Ethylmalonyl-CoA decarboxylase is a metabolite-repair enzyme, and the target here was a tetrapod sequence that may represent one domain of it. The binding site comprised an exposed β-strand and the helices and loops around it. The binder was a 69-residue miniprotein.

Target sequence: MLFANQRLPLISVSLVQGKAIGGGAEICTACDFRLMTEESEIRFVHKHMGIVPGWGGASRLIQIIGPRQALKLLSSAQGIHPEHALSIGLADDILSSTADKAMEEAQTWISSYTKGPAETIRAIKKVVTSGREHALVDSLRKEKDIFGTVWGGPVHLQALSKVLKRN

Starting binder: EPEKPYAMIIPIPLDSEDDDIELNPDGDAVGTKYLVILKTERKGKRRTHYYNFSTARQVFEFLDELAKQ

Predicted structure:
Amino acid sequence: MLFANQRLPLISVSLVQGKAIGGGAEICTACDFRLMTEESEIRFVHKHMGIVPGWGGASRLIQIIGPRQALKLLSSAQGIHPEHALSIGLADDILSSTADKAMEEAQTWISSYTKGPAETIRAIKKVVTSGREHALVDSLRKEKDIFGTVWGGPVHLQALSKVLKRN
Amino acid sequence: EPEKPYAMIIPIPLDSEDDDIELNPDGDAVGTKYLVILKTERKGKRRTHYYNFSTARQVFEFLDELAKQ
């Protein structure tokens, strides 16, 4: 239940425009990407309530930034500002716009990763998700299976016909 | 040309200064809302859906249901 969002067929992005605290910080780890505006902040405050993240936020944080950085953030409950988040790999970019323009900027940002045939993008995400969830041997097997779902398909054949016609 | 589906999730704290954010017993910020925007494609038809949630639990339950489809 708590981890099914990594298997969404859609590329996902969190846009942090203010403070993402506690469960909000956990939601940020559940997206494929994190974009932060200049005055935004992520904070894992669970320690102050005598708890740990309840929605899988610690496990996902470890996968994103590694166990040493994750322990620092969880044990200190410190505020994570955009440049710090970027430097440790928690944020993928810092948006310079105000809140109203940040949505438009984020939509432009994600377009570089979502353009192209939807089934190709879905297959790419499945491969990456499999690599996060499985040991290497199982991941390689699943990657081959996912490759087989798109090789020789209509999108692939259309791309080949364009290349051959130019030659 | 295929549609470009994605999901965007936006935590929105309610009108408060940084120092005034209260925590509930689960460690979540009181008054934070979550806007979820889904751009989807079904049988060549593009749709944009907006969902508002009041808790992180609601967001995770929603995402879990989506992943099962």

At the outset, the binder's first strand paired with the target strand from Ile11 to Leu15, while the binder's helix lay against target Ile27 and Trp55. Each mutant was compared with the parent sequence, meaning the best design up to that point, and its mutations were carried forward only if it ranked higher. All structures and outcomes below were computed by a predictive model, and none was measured in an experiment.

## Mutant 1

Pro25Glu left predicted affinity about the same. The binder's loop proline had only grazed target Met49 and Ile51, and glutamate merely brushed Met49. With so little contact, the new charge apparently had nothing to act on.

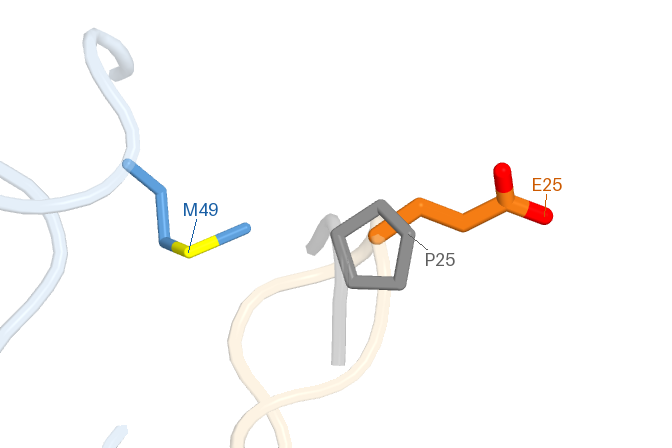
Pro25Glu beside target Met49, with the old side chain in gray, the new one in orange and target residues in blue, as in all the close-ups. Each close-up shows one of several predicted models, with close polar atoms joined by dashes; only those that persist from model to model count as bonds in the text.

## Mutant 2

Asn24Asp+Pro25Asn+Ala67Val ranked level with the parent sequence. Both loop positions stayed at the fringe of target Met49. On the binder's helix, valine kept alanine's contacts with target Arg7 and Leu8 and also reached Ala4, but the combination gained nothing overall.

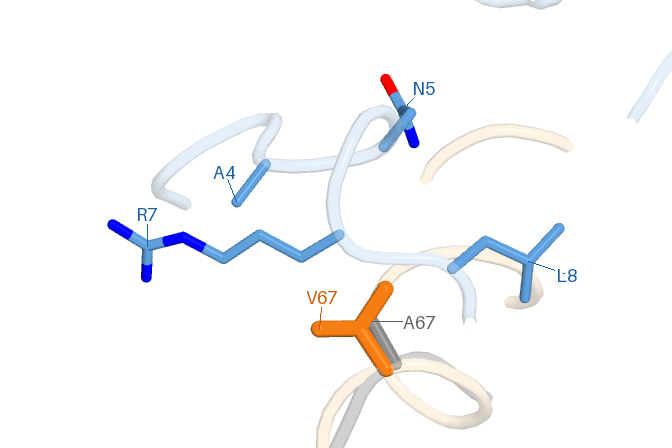
Ala67Val with target Ala4, Asn5, Arg7 and Leu8.

## Mutant 3

With Pro2Glu, the modelled interaction was essentially unchanged. Neither residue made steady contact with the target from this spot near the binder's N-terminus. Elsewhere, binder Asp18 stopped packing against target Lys19 and moved away from the like charge of target Glu41.

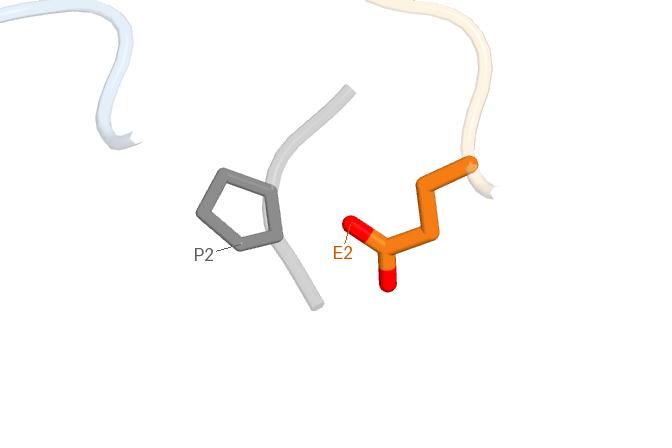
Pro2Glu, with the old binder laid onto the new pose and no target residue close enough to draw.

## Mutant 4

Ala7Ile+Asp18Tyr+Phe60Asp was predicted to bind worse. Isoleucine preserved the strand contacts of alanine. Tyrosine gave up Asp18's salt bridge to target Lys19 and rested against target Ile21, Arg43 and Val45 instead.

Binder Phe60 had nestled among target Glu26, Ile27, Ala30, Trp55 and Arg60, whereas aspartate left that patch and hydrogen-bonded to the backbone of target Met1 and Leu2. A small carboxylate is a poor substitute for a ring on a largely nonpolar surface, making this a likely cause, although the lost salt bridge could also have mattered.

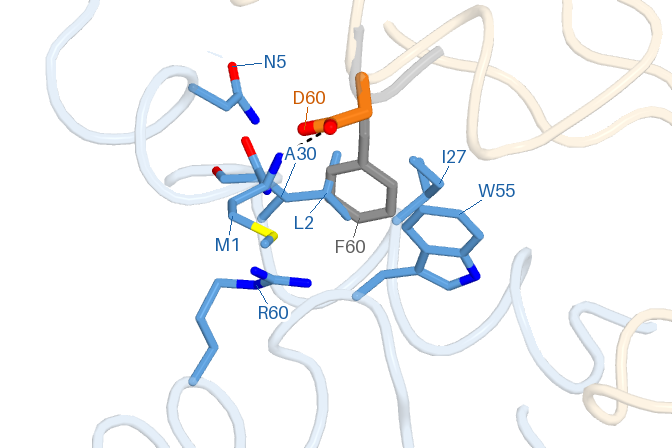
Phe60Asp with target Met1, Leu2, Asn5, Ile27, Ala30, Trp55 and Arg60.

## Mutant 5

Arg57Ala made no appreciable difference to the ranking. Alanine still touched target Trp55 from the binder's helix, and binder Asp26 and Ala56 joined it there. Arginine can stack favorably on an indole ring, but its length and charge seemed dispensable here.

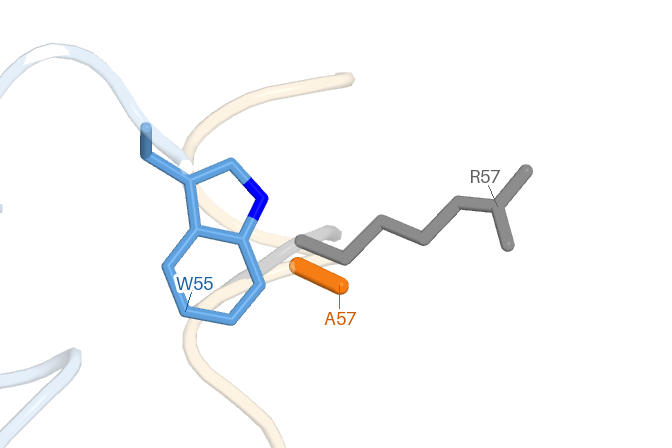
Arg57Ala beside target Trp55.

## Mutant 6

Predicted affinity held steady with Lys4Glu. At the start of the binder's first strand, lysine had touched target Thr114. Glutamate lay along the whole stretch from Thr114 to Ala118 and hydrogen-bonded to the backbone of the latter, showing that added contacts need not improve a design.

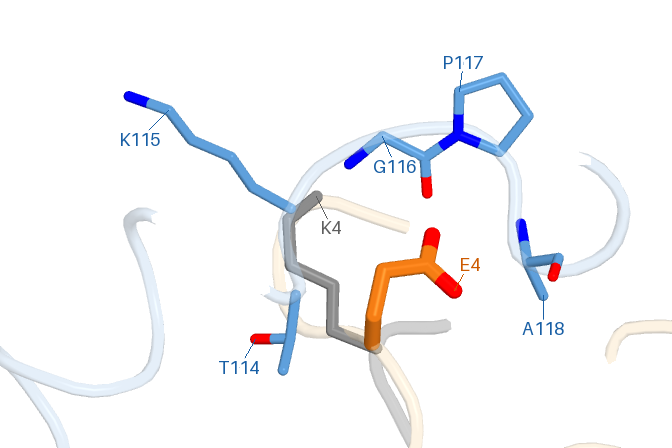
Lys4Glu along target Thr114 to Ala118.

## Mutant 7

Tyr34Val+Glu41Arg+Arg57Lys ranked about the same as the parent sequence. On the binder's second strand, valine retained Tyr34's contact with target Ile27 but could not reproduce its hydrogen bond to the Gly24 backbone. Arg41 bonded to the backbone of target Gly116 and packed against Ala118, which glutamate had only skimmed. Lys57 stayed on target Trp55.

The pose also shifted, with binder Tyr6 replacing Ala7 as the backbone partner of target Ile11. Gains and losses may have cancelled.

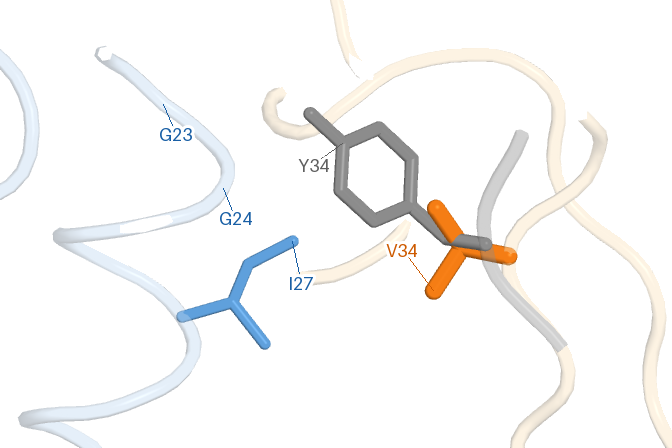
Tyr34Val with target Gly23, Gly24 and Ile27.

## Mutant 8

On its own, Arg57Lys was predicted to bind much as the parent sequence did. Lysine kept the positive charge and the contact with target Trp55. As with alanine at this position, the hydrogen bond from binder Asp28 to target Gly23 disappeared at no evident cost.

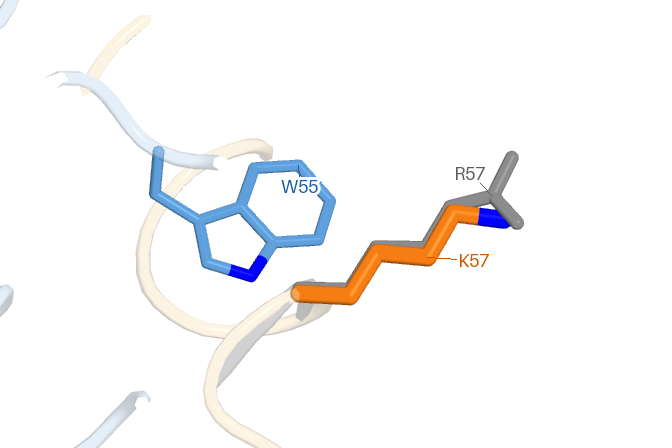
Arg57Lys against target Trp55.

## Mutant 9

Asn24Asp, now tested alone, had no clear effect on the modelled interaction. Amide and carboxylate alike hardly reached target Met49, which suggested that this loop position was too peripheral for its charge to matter.

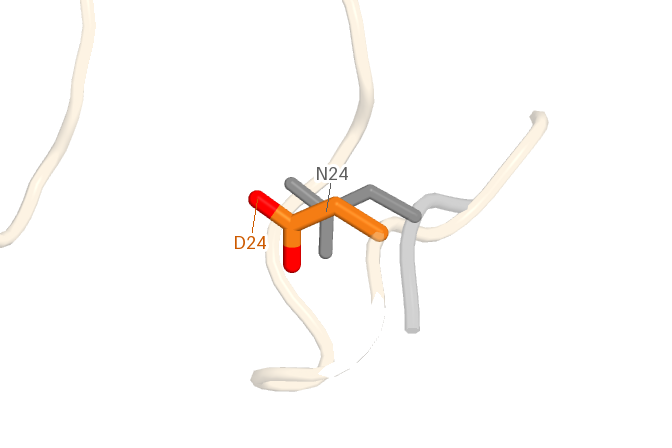
Asn24Asp, with no target residue near enough to be shown.

## Mutant 10

Gly27Ala raised predicted affinity and became the parent sequence. The binder's loop glycine had lightly touched target Ile21, Gly22, Gly23, Val45, Met49 and Ile51, while alanine had no steady contact, so direct packing did not explain the gain.

The pose shifted. Binder Tyr6 took over from Ala7 in pairing with target Ile11, indicating that the strand had slipped by one residue. Tyr6 also traded target Ile110 for Ala118, and the backbone of binder Pro5 bonded to target Arg122. Alanine restricts a backbone more than glycine and may have settled the loop in this arrangement. Mutant 7 had shifted similarly without benefit, however, so the slip was no guarantee of improvement.

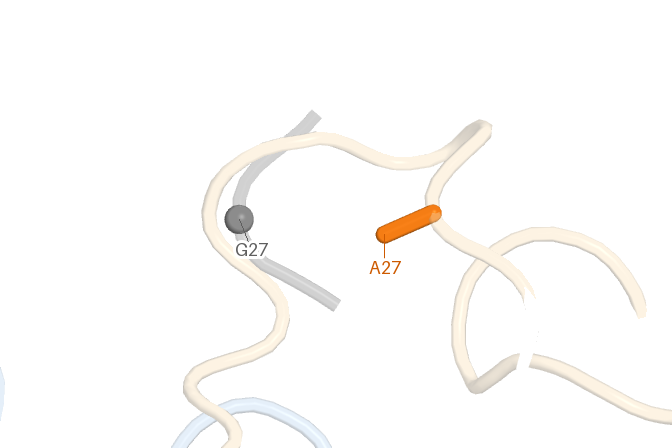
Gly27Ala, with the old binder superimposed on the new pose and no target residue within drawing range.

## Mutant 11

The modelled interaction got stronger with Pro11Ala+Ile12Val+Pro25Glu, and all three mutations were carried forward. In the binder's first strand, Pro11 had packed against target Leu15 and Met103, which alanine only brushed. Val12 kept isoleucine's backbone bonds to target Leu15 and Gln17, lost the one to Gly18, and exchanged contact with Val16 for Gly24, Ile27 and Cys28 while staying on Ala20. Glu25 had no steady partner.

Proline lacks a backbone NH and distorts β-strands, so its removal may have eased pairing. Valine may also have fitted better, and this mutant could not separate the contributions.

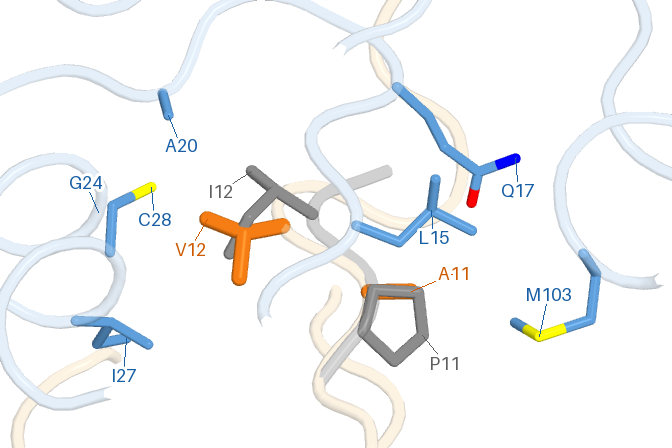
Ile12Val and Pro11Ala with target Leu15, Gln17, Ala20, Gly24, Ile27, Cys28 and Met103.

## Mutant 12

Pro13Arg was predicted to bind better and became the new parent sequence. The proline, further along the same strand, had rested on target Gly18, Lys19 and Ala20. Arginine instead lay against target Gln17 and formed a salt bridge with Asp100, while neighboring binder Leu14 gained backbone hydrogen bonding with target Lys19. The mutation plausibly helped both by supplying a complementary charge and by letting the strand pairing extend.

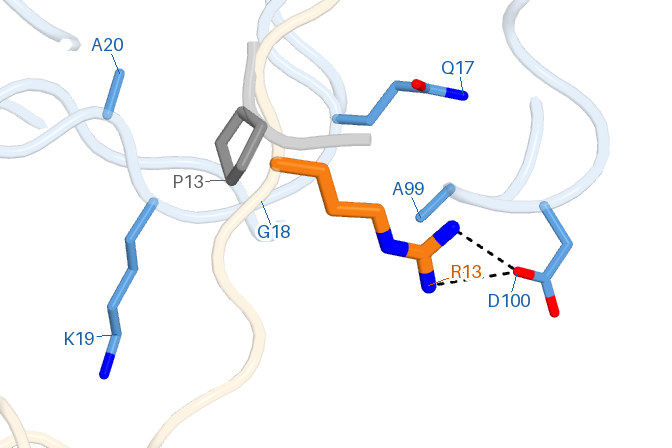
Pro13Arg with target Gln17 to Ala20, Ala99 and Asp100.

## Mutant 13

Leu63Trp left the ranking essentially where it was. From the binder's helix, leucine had touched target Asn5, and the larger indole also reached Ala30 and Cys31. Meanwhile, binder Lys4 lost a salt bridge to target Glu119. There was evidently room for more bulk, but no net reward.

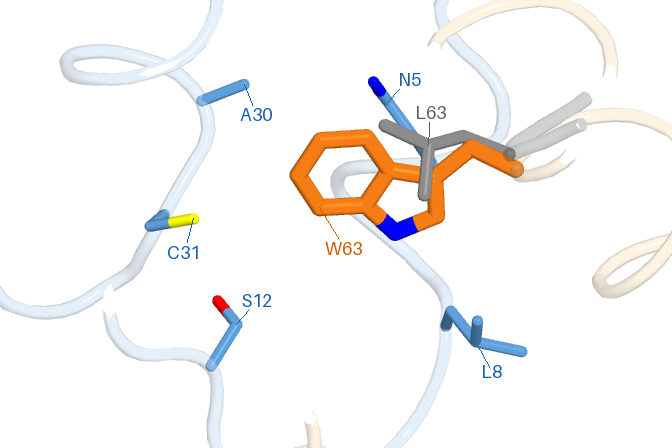
Leu63Trp with target Asn5, Leu8, Ser12, Ala30 and Cys31.

## Mutant 14

Arg57Lys, repeated in the current parent sequence, again left predicted affinity unchanged. Lysine took arginine's place on target Trp55, and binder Asp26 and Ala56 also came into contact with that ring. The position's tolerance had survived the change of pose.

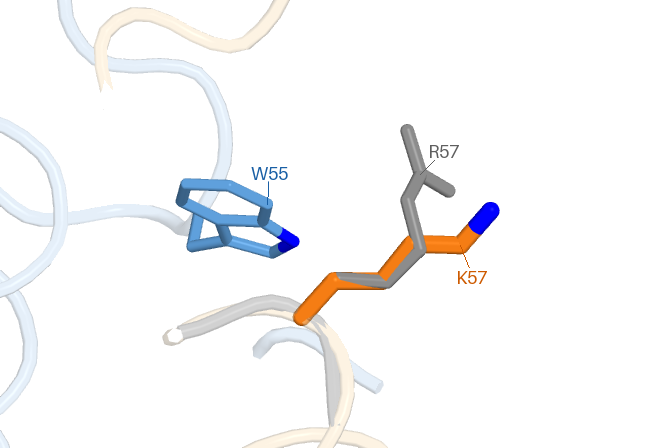
Arg57Lys next to target Trp55.

## Mutant 15

Ile9Leu+Ser16Glu+Leu63Met ranked alongside the parent sequence. In the binder's first strand, leucine kept isoleucine's contacts with target Met103 and Gln107, swapping Ile110 for Val13 and Ala106. Glu16 lost the backbone hydrogen bond that serine had made to target Lys19, and Met63 added target Leu8 to its contact with Asn5. Both nonpolar replacements conserved size and character, which may explain why so little changed.

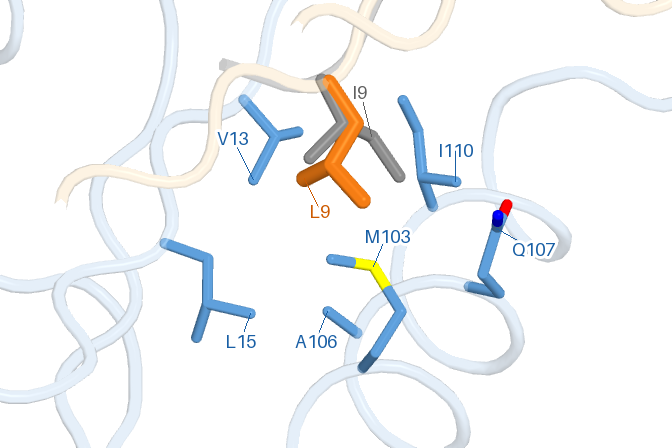
Ile9Leu with target Val13, Leu15, Met103, Ala106, Gln107 and Ile110.

## Mutant 16

Predicted affinity fell with Tyr6Ala+Glu17Gln+Asp18Glu. Binder Tyr6 had packed against target Thr114, Ala118 and Ile121 while pairing with Ile11 through its backbone. Alanine lost that pairing and scarcely touched the surface. In the binder's loop, Gln17 lost a faint contact with target Lys19, and Glu18 failed to keep aspartate's salt bridge to it. Removing the ring probably hurt, but the loop mutations could have shared responsibility.

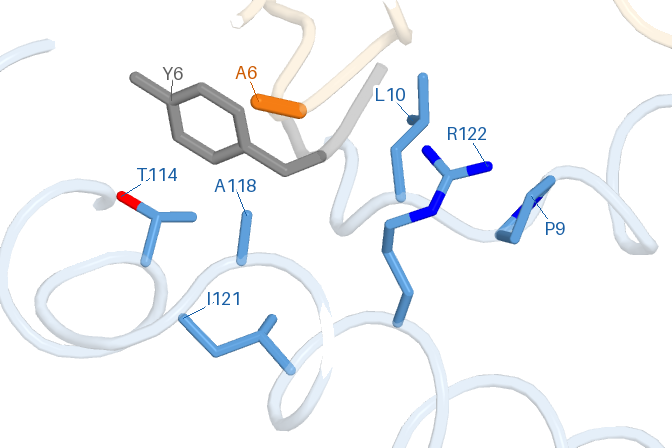
Tyr6Ala with target Pro9, Leu10, Thr114, Ala118, Ile121 and Arg122.

## Mutant 17

Tyr6Val+Ile9Thr+Ala29Val weakened the modelled interaction. Val6 kept the backbone pairing and the contacts with target Ala118 and Ile121, but did not reach Thr114. Thr9 hydrogen-bonded to target Gln107 and gave up isoleucine's packing on Gln107 and Ile110, while Val29 sat on target Ile21 as alanine had.

As in the previous mutant, binder Lys39 lost its hydrogen bond to target Gln107, and the salt bridge from position 18 disappeared. Reduced nonpolar packing along the strand was a reasonable explanation, though no single mutation could be blamed.

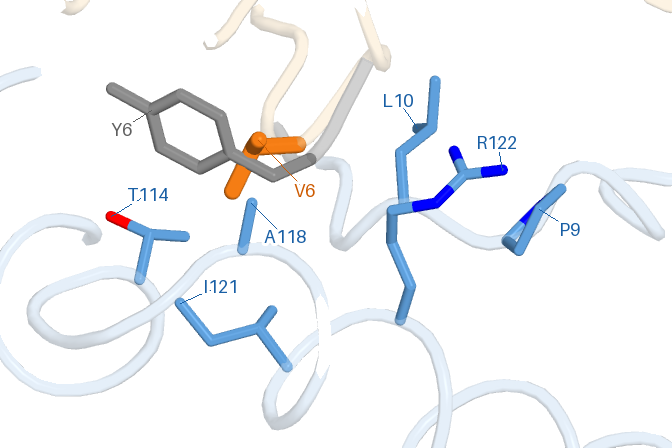
Tyr6Val with target Pro9, Leu10, Thr114, Ala118, Ile121 and Arg122.

## Mutant 18

Val12Ile was predicted to bind about as well as the parent sequence. The restored isoleucine matched valine's backbone bonds to target Leu15 and Gln17 and its packing on Ala20 and Ile27. Either β-branched residue suited this spot, hinting that the gain in mutant 11 had come from another of its mutations.

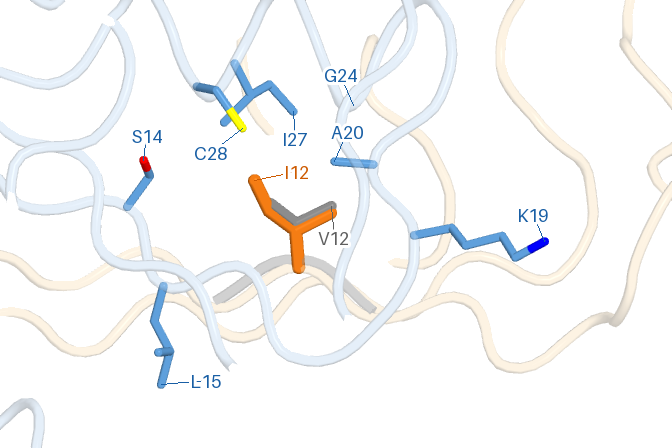
Val12Ile with target Ser14, Leu15, Lys19, Ala20, Gly24, Ile27 and Cys28.

## Mutant 19

Arg46Lys did not noticeably alter the ranking. From the binder's third strand, arginine had hydrogen-bonded to the backbone of target Thr114 and Gly116, and lysine kept only the Gly116 bond. Either long, positive side chain appeared adequate at the end of this target helix.

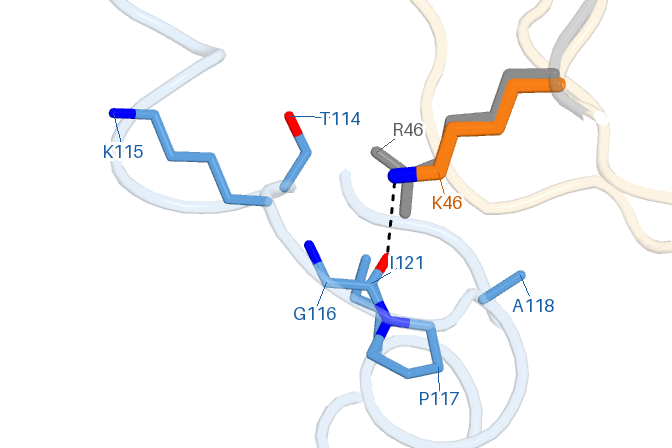
Arg46Lys with target Thr114 to Ala118 and Ile121.

## What the predictions favored

The best design was mutant 12, which carried Pro11Ala+Ile12Val+Pro13Arg+Pro25Glu+Gly27Ala. It ranked far higher than the starting binder, and its interface was predicted with confidence.

Final binder: EPEKPYAMIIAVRLDSEDDDIELNEDADAVGTKYLVILKTERKGKRRTHYYNFSTARQVFEFLDELAKQ

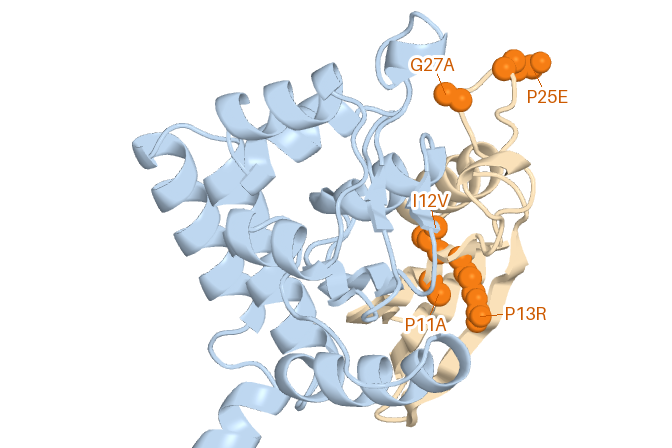
The final complex, with the target in pale blue, the binder in pale orange and side chains that differ from the start as orange spheres.

Above all, the predictions favored a long binder strand paired with target Ile11 through Lys19, using the backbone of binder positions 6, 8, 10, 12 and 14. They preferred this stretch without prolines, and with arginine at 13 facing target Asp100. Alanine was favored over glycine at loop position 27, where the final model showed backbone hydrogen bonding to target Gly23.

Nonpolar side chains filled out the modelled interface: tyrosine at binder position 6 against target Thr114, Ala118 and Ile121, isoleucine or leucine at 9 against target Met103, and Ile10, valine or isoleucine at 12, and Phe60 around target Ile27. Binder positions 2, 24, 25, 57 and 63 tolerated the replacements tried, and extra contacts at the margins brought no predicted gain.

The changes to avoid were shrinking Tyr6, making position 9 polar, putting a charge in place of Phe60, and breaking the salt bridge between binder Asp18 and target Lys19, which was missing from every mutant that ranked lower. Each occurred only alongside other changes, so the predictions argued for preserving these features together without showing which mattered most.